Engineer: The target is the toxin RelG, from Bacillota, possibly just one domain of it. The site spans a strand near its N-terminus and the helices and loop that follow.

Target: MRYNVVFSKTALKQLKKMDNYTKLMLVNWIEKNLGNCEDPRIYGKALKGNLKNQWRYRVGDYRILCNIEDDKLIILVINVGHRREIYK

Starting 90-residue minibinder: MSELERLRERLREAFRKFLKAYGKASEAERKRVLEEYGKELREAYDEFYEAVKKREGKEIEPYRAASNFYYLSLILIFGAGFKPPPPFPQ

Analyst: Every structure and binding outcome here is computed, not measured. Mutations always refer to the binder, and each design is compared with the parent sequence, the best so far.

Engineer: With p.Arg32Lys and p.Pro62Ile, does the binder hold on any differently?

Analyst: Yes, its predicted hold weakens. Position 32 in helix 2 makes no steady contact either way, and position 62 in helix 3 keeps its backbone hydrogen bond to target Asn4. The contacts don't explain the loss.

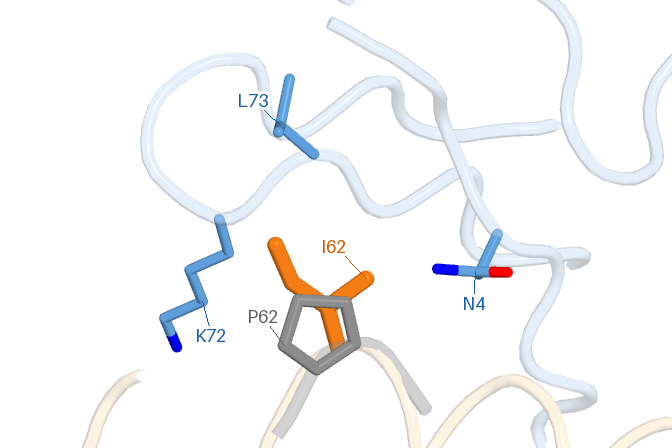
p.Pro62Ile near target Asn4, Lys72 and Leu73, with the old side chain gray, the new orange and target residues blue. Throughout, dashed lines are the polar contacts of just the one model drawn; some don't hold up in repeat predictions, and the text doesn't count them.

Engineer: What happens to affinity with p.Pro62Ala and p.Phe69Trp?

Analyst: Predicted affinity falls sharply. Ala62 only grazes target Asn4. In helix 3, Phe69 lies against target Val5, Phe7, Ile30 and Glu31. Tryptophan also reaches target Val27 but may be too bulky, though either mutation could be responsible.

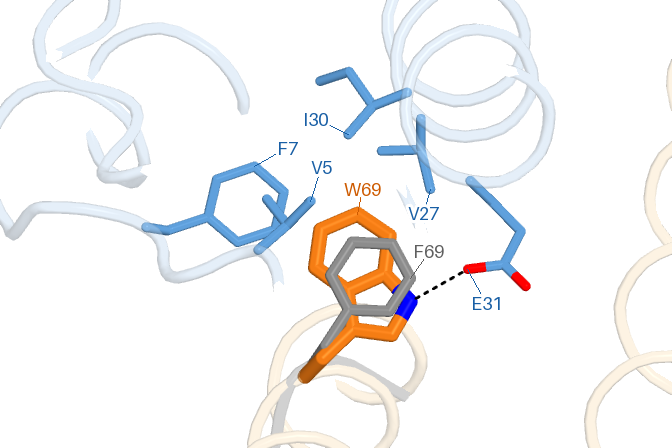
p.Phe69Trp against target Val5, Phe7, Val27, Ile30 and Glu31.

Engineer: Do p.Ser73Leu, p.Gly81Asp and p.Pro85Leu together retain, exceed or fall short of the parent's binding?

Analyst: They exceed it in the prediction, making this the parent sequence. In helix 3, Ser73 only brushes target Phe7 and Val27, whereas leucine nestles against both and Glu31. Loop positions 81 and 85 make no steady contact, so filling a hydrophobic gap is the likeliest explanation, though it isn't isolated.

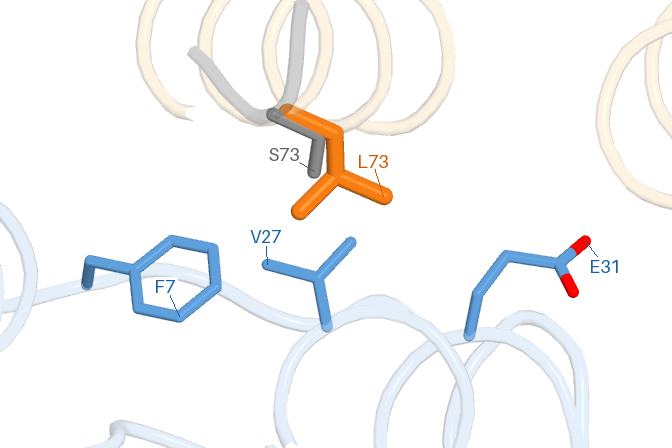
p.Ser73Leu beside target Phe7, Val27 and Glu31.

Engineer: Any binding benefit from p.Phe15Met and p.Leu76Ala?

Analyst: None, they're a large predicted liability. In helix 1, Met15 gives up phenylalanine's contacts with target Val27 and Glu31. In helix 3, Ala76 touches target Lys23 but loses leucine's reach to Leu15 and Lys16. The pose shifts, plausibly for lack of nonpolar bulk.

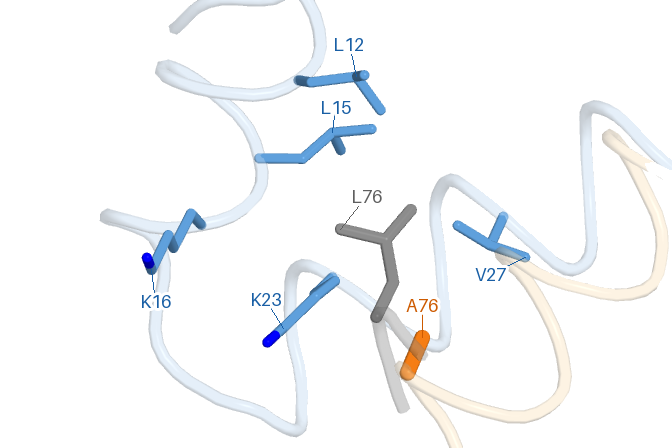
p.Leu76Ala near target Leu12, Leu15, Lys16, Lys23 and Val27.

Engineer: What happens to binding with p.Ala65Gly and p.Phe69Val?

Analyst: It's expected to drop steeply, and no reliable pose emerges. Glycine removes the methyl resting on target Asn4 and may loosen helix 3, while valine probably cannot cover the patch under Phe69.

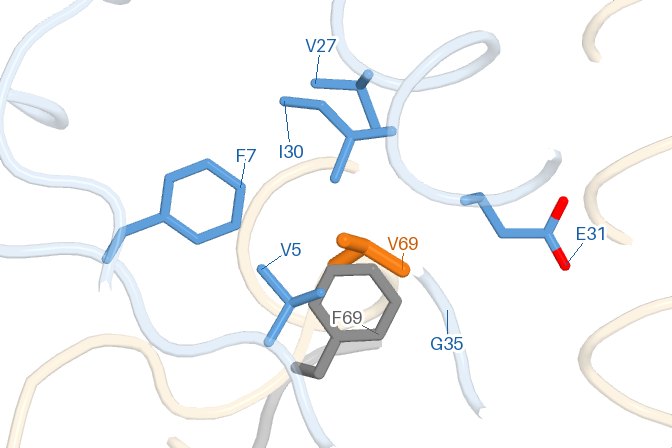
p.Phe69Val near target Val5, Phe7, Val27, Ile30, Glu31 and Gly35.

Engineer: Do p.Arg8Asp, p.Arg12Gln and p.Phe15Ile change the hold?

Analyst: Yes, the modelled hold is far weaker, with no trustworthy placement. Both helix 1 arginines only skim the target in the parent. Losing their charge near target Glu31, or the Phe15 ring against Val27, could contribute.

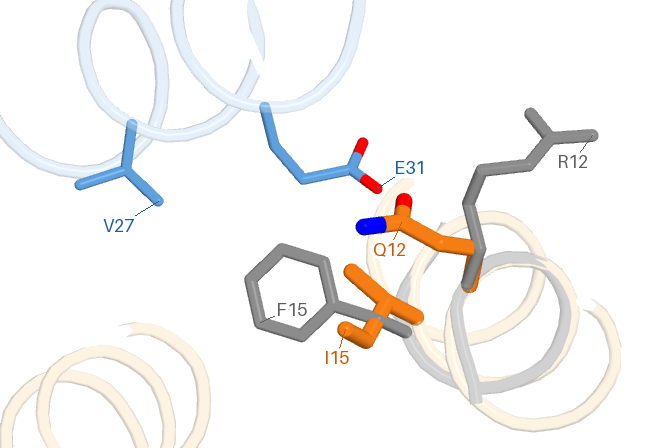
p.Phe15Ile and p.Arg12Gln laid onto the parent's pose, near target Val27 and Glu31.

Engineer: How does affinity respond to p.Ala66Val and p.Phe69Tyr?

Analyst: Predicted affinity holds about steady, so the parent stays. Position 66 in helix 3 still only grazes target Asn4. Tyr69 keeps target Val5 and Phe7 and hydrogen-bonds to Glu31, perhaps offsetting lost packing on Ile30 and Gly35.

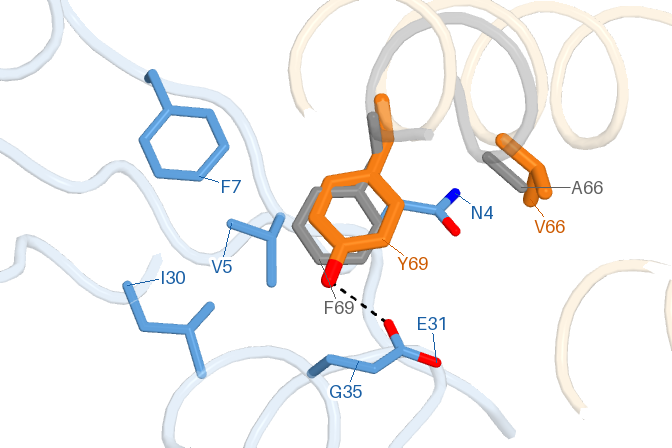
p.Phe69Tyr and p.Ala66Val near target Asn4, Val5, Phe7, Ile30 and Glu31.

Engineer: Where do p.Arg8Thr, p.Tyr22Trp and p.Leu76Trp stand against the parent?

Analyst: Far short of its predicted binding, without a dependable pose. Tryptophan may crowd target Leu24, which Tyr22 touches from helix 1, or the space Leu76 fills beside target Leu15. Neither can be separated from the arginine's removal.

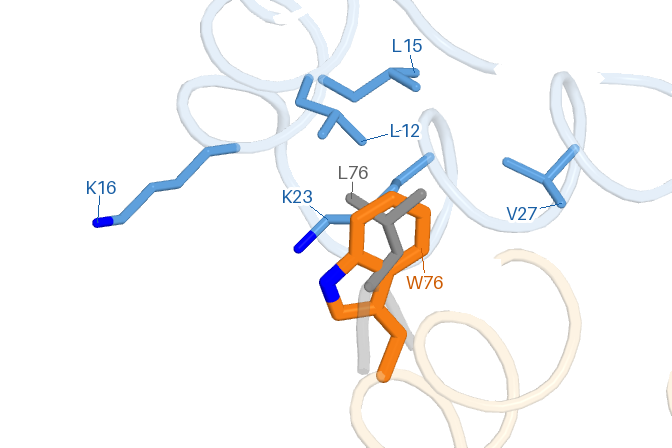
p.Leu76Trp near target Leu12, Leu15, Lys16, Lys23 and Val27.

Engineer: Any benefit from p.Leu19Ile and p.Leu76Ala?

Analyst: No, a heavy predicted cost. Ile19 in helix 1 keeps target Asn28 and adds Leu24. Ala76 keeps the backbone hydrogen bond to target Lys23 but again loses Leu15 and Lys16, suggesting the side chain matters there.

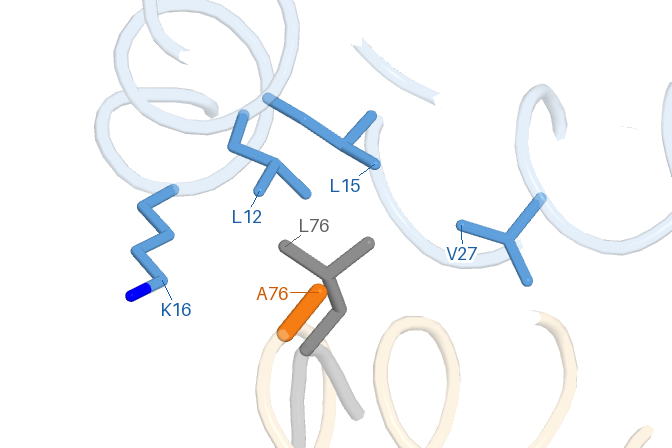
p.Leu76Ala near target Leu12, Leu15, Lys16 and Val27.

Engineer: What does binding do with p.Leu19Tyr and p.Leu76Ile?

Analyst: It's expected to stay put, as does the parent. Tyr19 extends from target Asn28 to Leu24 and Met25. Ile76 loses target Lys16 but covers Leu12, Leu15, Lys23 and Val27, apparently preserving enough hydrophobic packing.

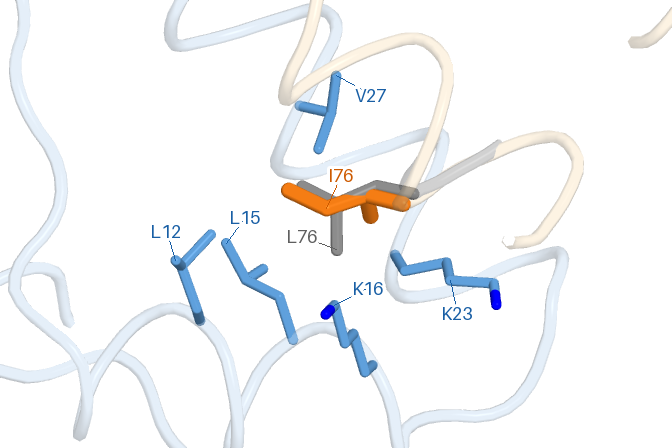
p.Leu76Ile among target Leu12, Leu15, Lys16, Lys23 and Val27.

Engineer: Is the hold different with p.Arg12Trp and p.Pro62Leu?

Analyst: Yes, the computed hold is much weaker. Trp12 gains a hydrogen bond to target Glu31, and Leu62 keeps its bond to target Asn4 while reaching the target's Leu73. Binder Phe15 loses its packing, but the cause of the drop is unclear.

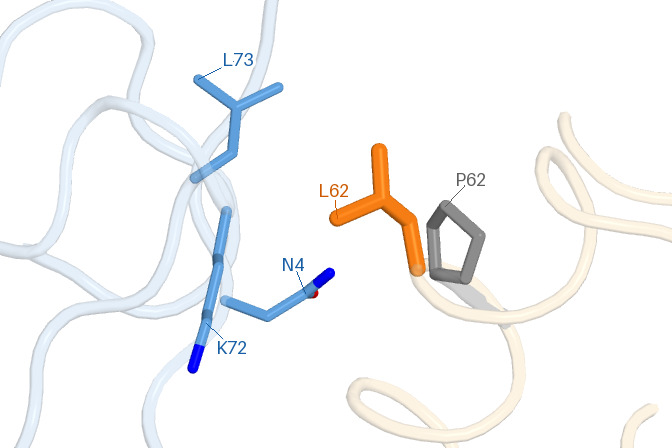
p.Pro62Leu beside target Asn4, Lys72 and Leu73.

Engineer: What happens to affinity with p.Leu19Met and p.Ile77Phe?

Analyst: Predicted affinity barely moves, so neither is kept. Met19 adds target Leu24 and Val27, and Phe77 in helix 3 adds target Lys23 to isoleucine's Leu24 and Val27. Small packing losses at binder Phe69 and Leu73 may cancel those gains.

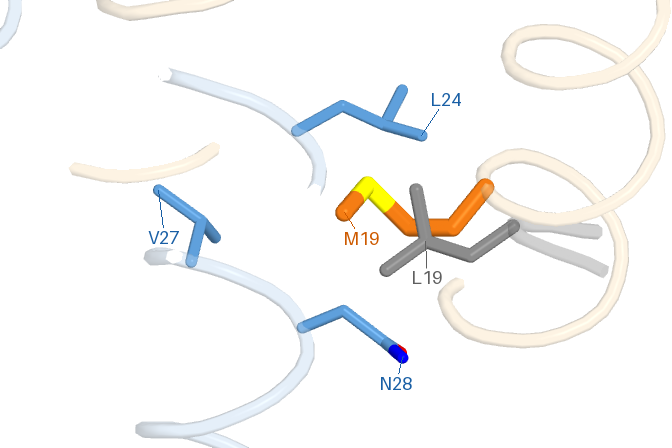
p.Leu19Met against target Leu24, Val27 and Asn28.

Engineer: How do p.Tyr49His and p.Leu72Asn compare with the parent?

Analyst: They exceed its predicted binding and are carried forward. Position 49 in helix 2 has no steady contact, and polar Asn72 in helix 3 touches target Phe7 and Leu12 just as leucine does. Binder Phe15 even loses its packing, so the contacts leave this gain unexplained.

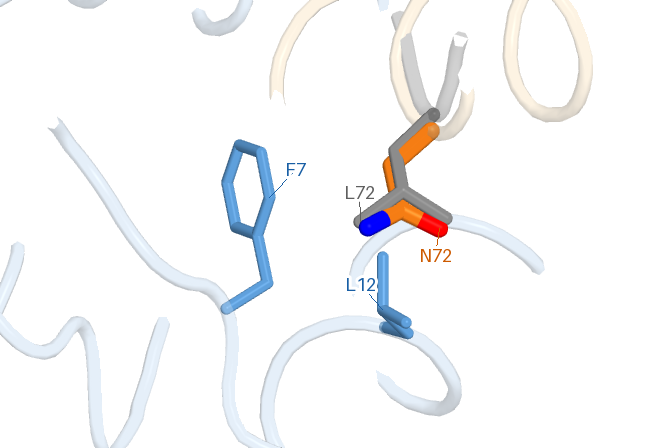
p.Leu72Asn beside target Phe7 and Leu12.

Engineer: Any benefit from p.Leu74Ile and p.Ile77Phe?

Analyst: Yes, a predicted benefit, and both join the parent sequence. Position 74 in helix 3 stays off the target. Phe77 spreads over target Lys23, Leu24 and Val27, where isoleucine now meets only Leu24, and binder Phe15 regains its contacts. The broad ring plausibly helps, but its earlier neutral pairing suggests context matters.

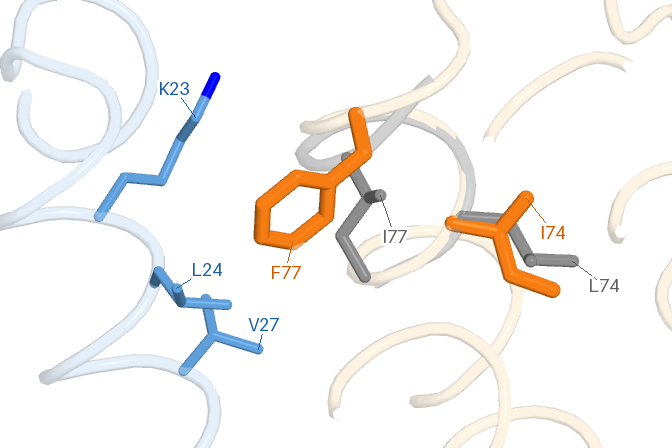
p.Ile77Phe and p.Leu74Ile, with target Lys23, Leu24 and Val27.

Engineer: What happens to binding with p.Leu73Ile and p.Leu76Ile?

Analyst: It's expected to fall a long way. Ile73 keeps target Val27 but loses Phe7 and Glu31, while Ile76 trades target Lys16 for Leu12 and Val27. Since Ile76 is tolerated in an earlier design, isoleucine's branching close to the backbone at 73 is the likelier problem.

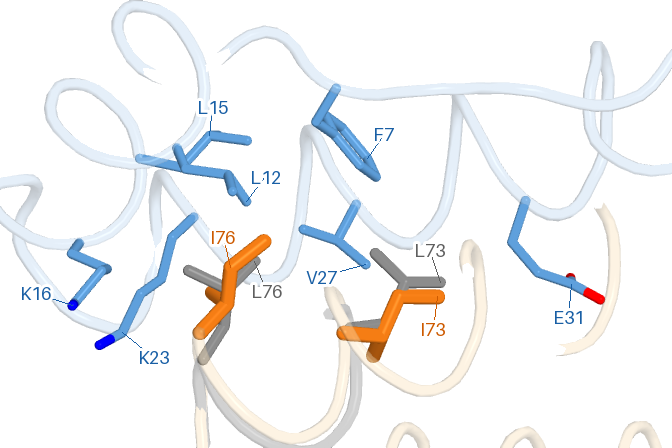
p.Leu76Ile and p.Leu73Ile near target Phe7, Leu12, Leu15, Lys16, Val27 and Glu31.

Engineer: Do p.Leu19Phe, p.Phe69Ile and p.Tyr70Trp alter the hold?

Analyst: Yes, the predicted hold is far poorer, and the pose is uncertain. Position 69 loses its ring, helix 3 loses the Tyr70 hydroxyl facing target Glu31, and position 19 grows beside target Leu24. Any of these could contribute.

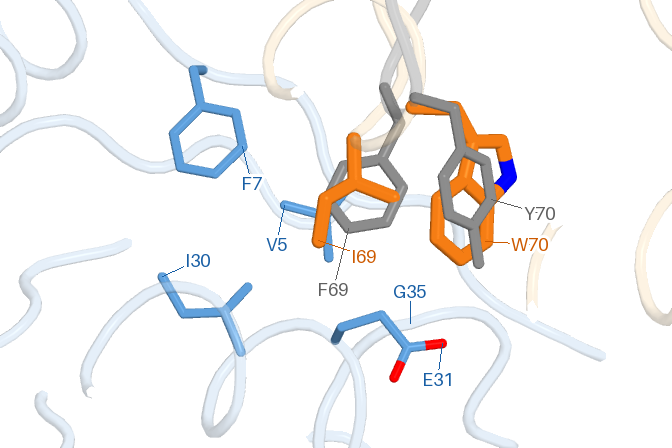
p.Phe69Ile and p.Tyr70Trp near target Val5, Phe7, Ile30, Glu31 and Gly35.

Engineer: What does affinity do with p.Arg16His, p.Phe69Leu and p.Leu76Met?

Analyst: Predicted affinity drops sharply. In helix 1, His16 replaces arginine's salt bridge to target Glu31 with a hydrogen bond. Leu69 keeps only target Val5 and Phe7, and Met76 loses target Lys16 and the bond to Lys23. Weaker charge pairing and thinner packing may add up.

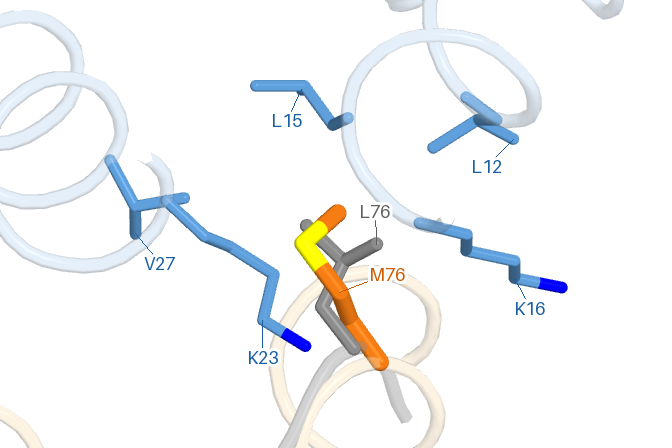
p.Leu76Met near target Leu12, Leu15, Lys16, Lys23 and Val27.

Engineer: How do p.Arg8Met, p.Asn72Glu and p.Leu73Tyr measure up?

Analyst: They fall far short in predicted binding, with no credible pose. Methionine cannot supply the Arg8 hydrogen bond to target Asn36, glutamate brings charge beside target Leu12, and tyrosine may overfill the space between target Phe7 and Val27.

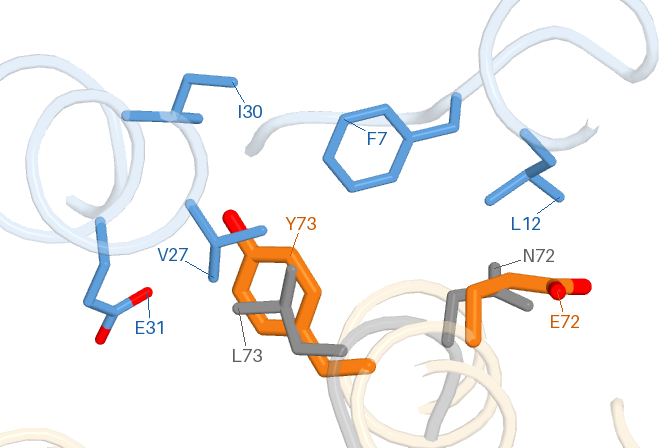
p.Leu73Tyr and p.Asn72Glu near target Phe7, Leu12, Val27, Ile30 and Glu31.

Engineer: Which design comes out best?

Analyst: The one carrying p.Tyr49His, p.Leu72Asn, p.Ser73Leu, p.Leu74Ile, p.Ile77Phe, p.Gly81Asp and p.Pro85Leu. It has a confidently modelled interface and far better predicted binding than the start.

Its sequence: MSELERLRERLREAFRKFLKAYGKASEAERKRVLEEYGKELREAYDEFHEAVKKREGKEIEPYRAASNFYYNLIILFFGADFKPLPPFPQ

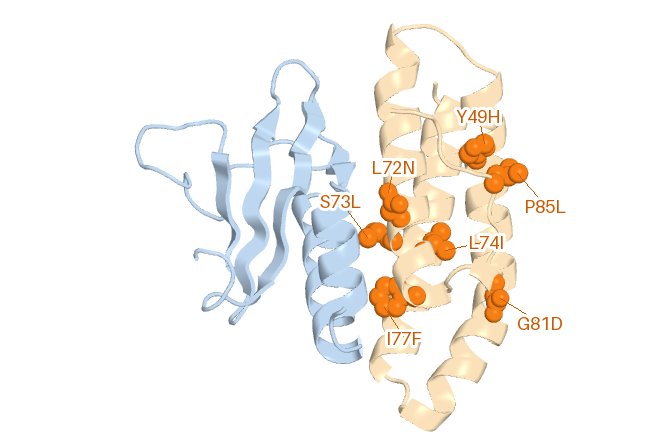
The final complex, with the target pale blue, the binder pale orange and side chains changed from the start as orange spheres.

Engineer: So what does this target want from a binder?

Analyst: The predictions favor a hydrophobic face on helix 3. That means phenylalanine or possibly tyrosine at 69 over target Val5 and Phe7, leucine at 73 between target Phe7 and Val27, a leucine-sized residue at 76 against target Leu15, and probably phenylalanine at 77 over target Leu24. Alongside, they favor keeping binder Phe15 near target Val27, and Arg16 and Tyr70 as polar partners for target Glu31. Binder position 19 tolerates some variety, and 72 accepts asparagine.

They disfavor aliphatic residues at 69, alanine at 76, isoleucine or tyrosine at 73, tryptophan at the interface positions tried, and replacing binder Arg8 or Pro62. Every design combines mutations, so each of these preferences is an inference.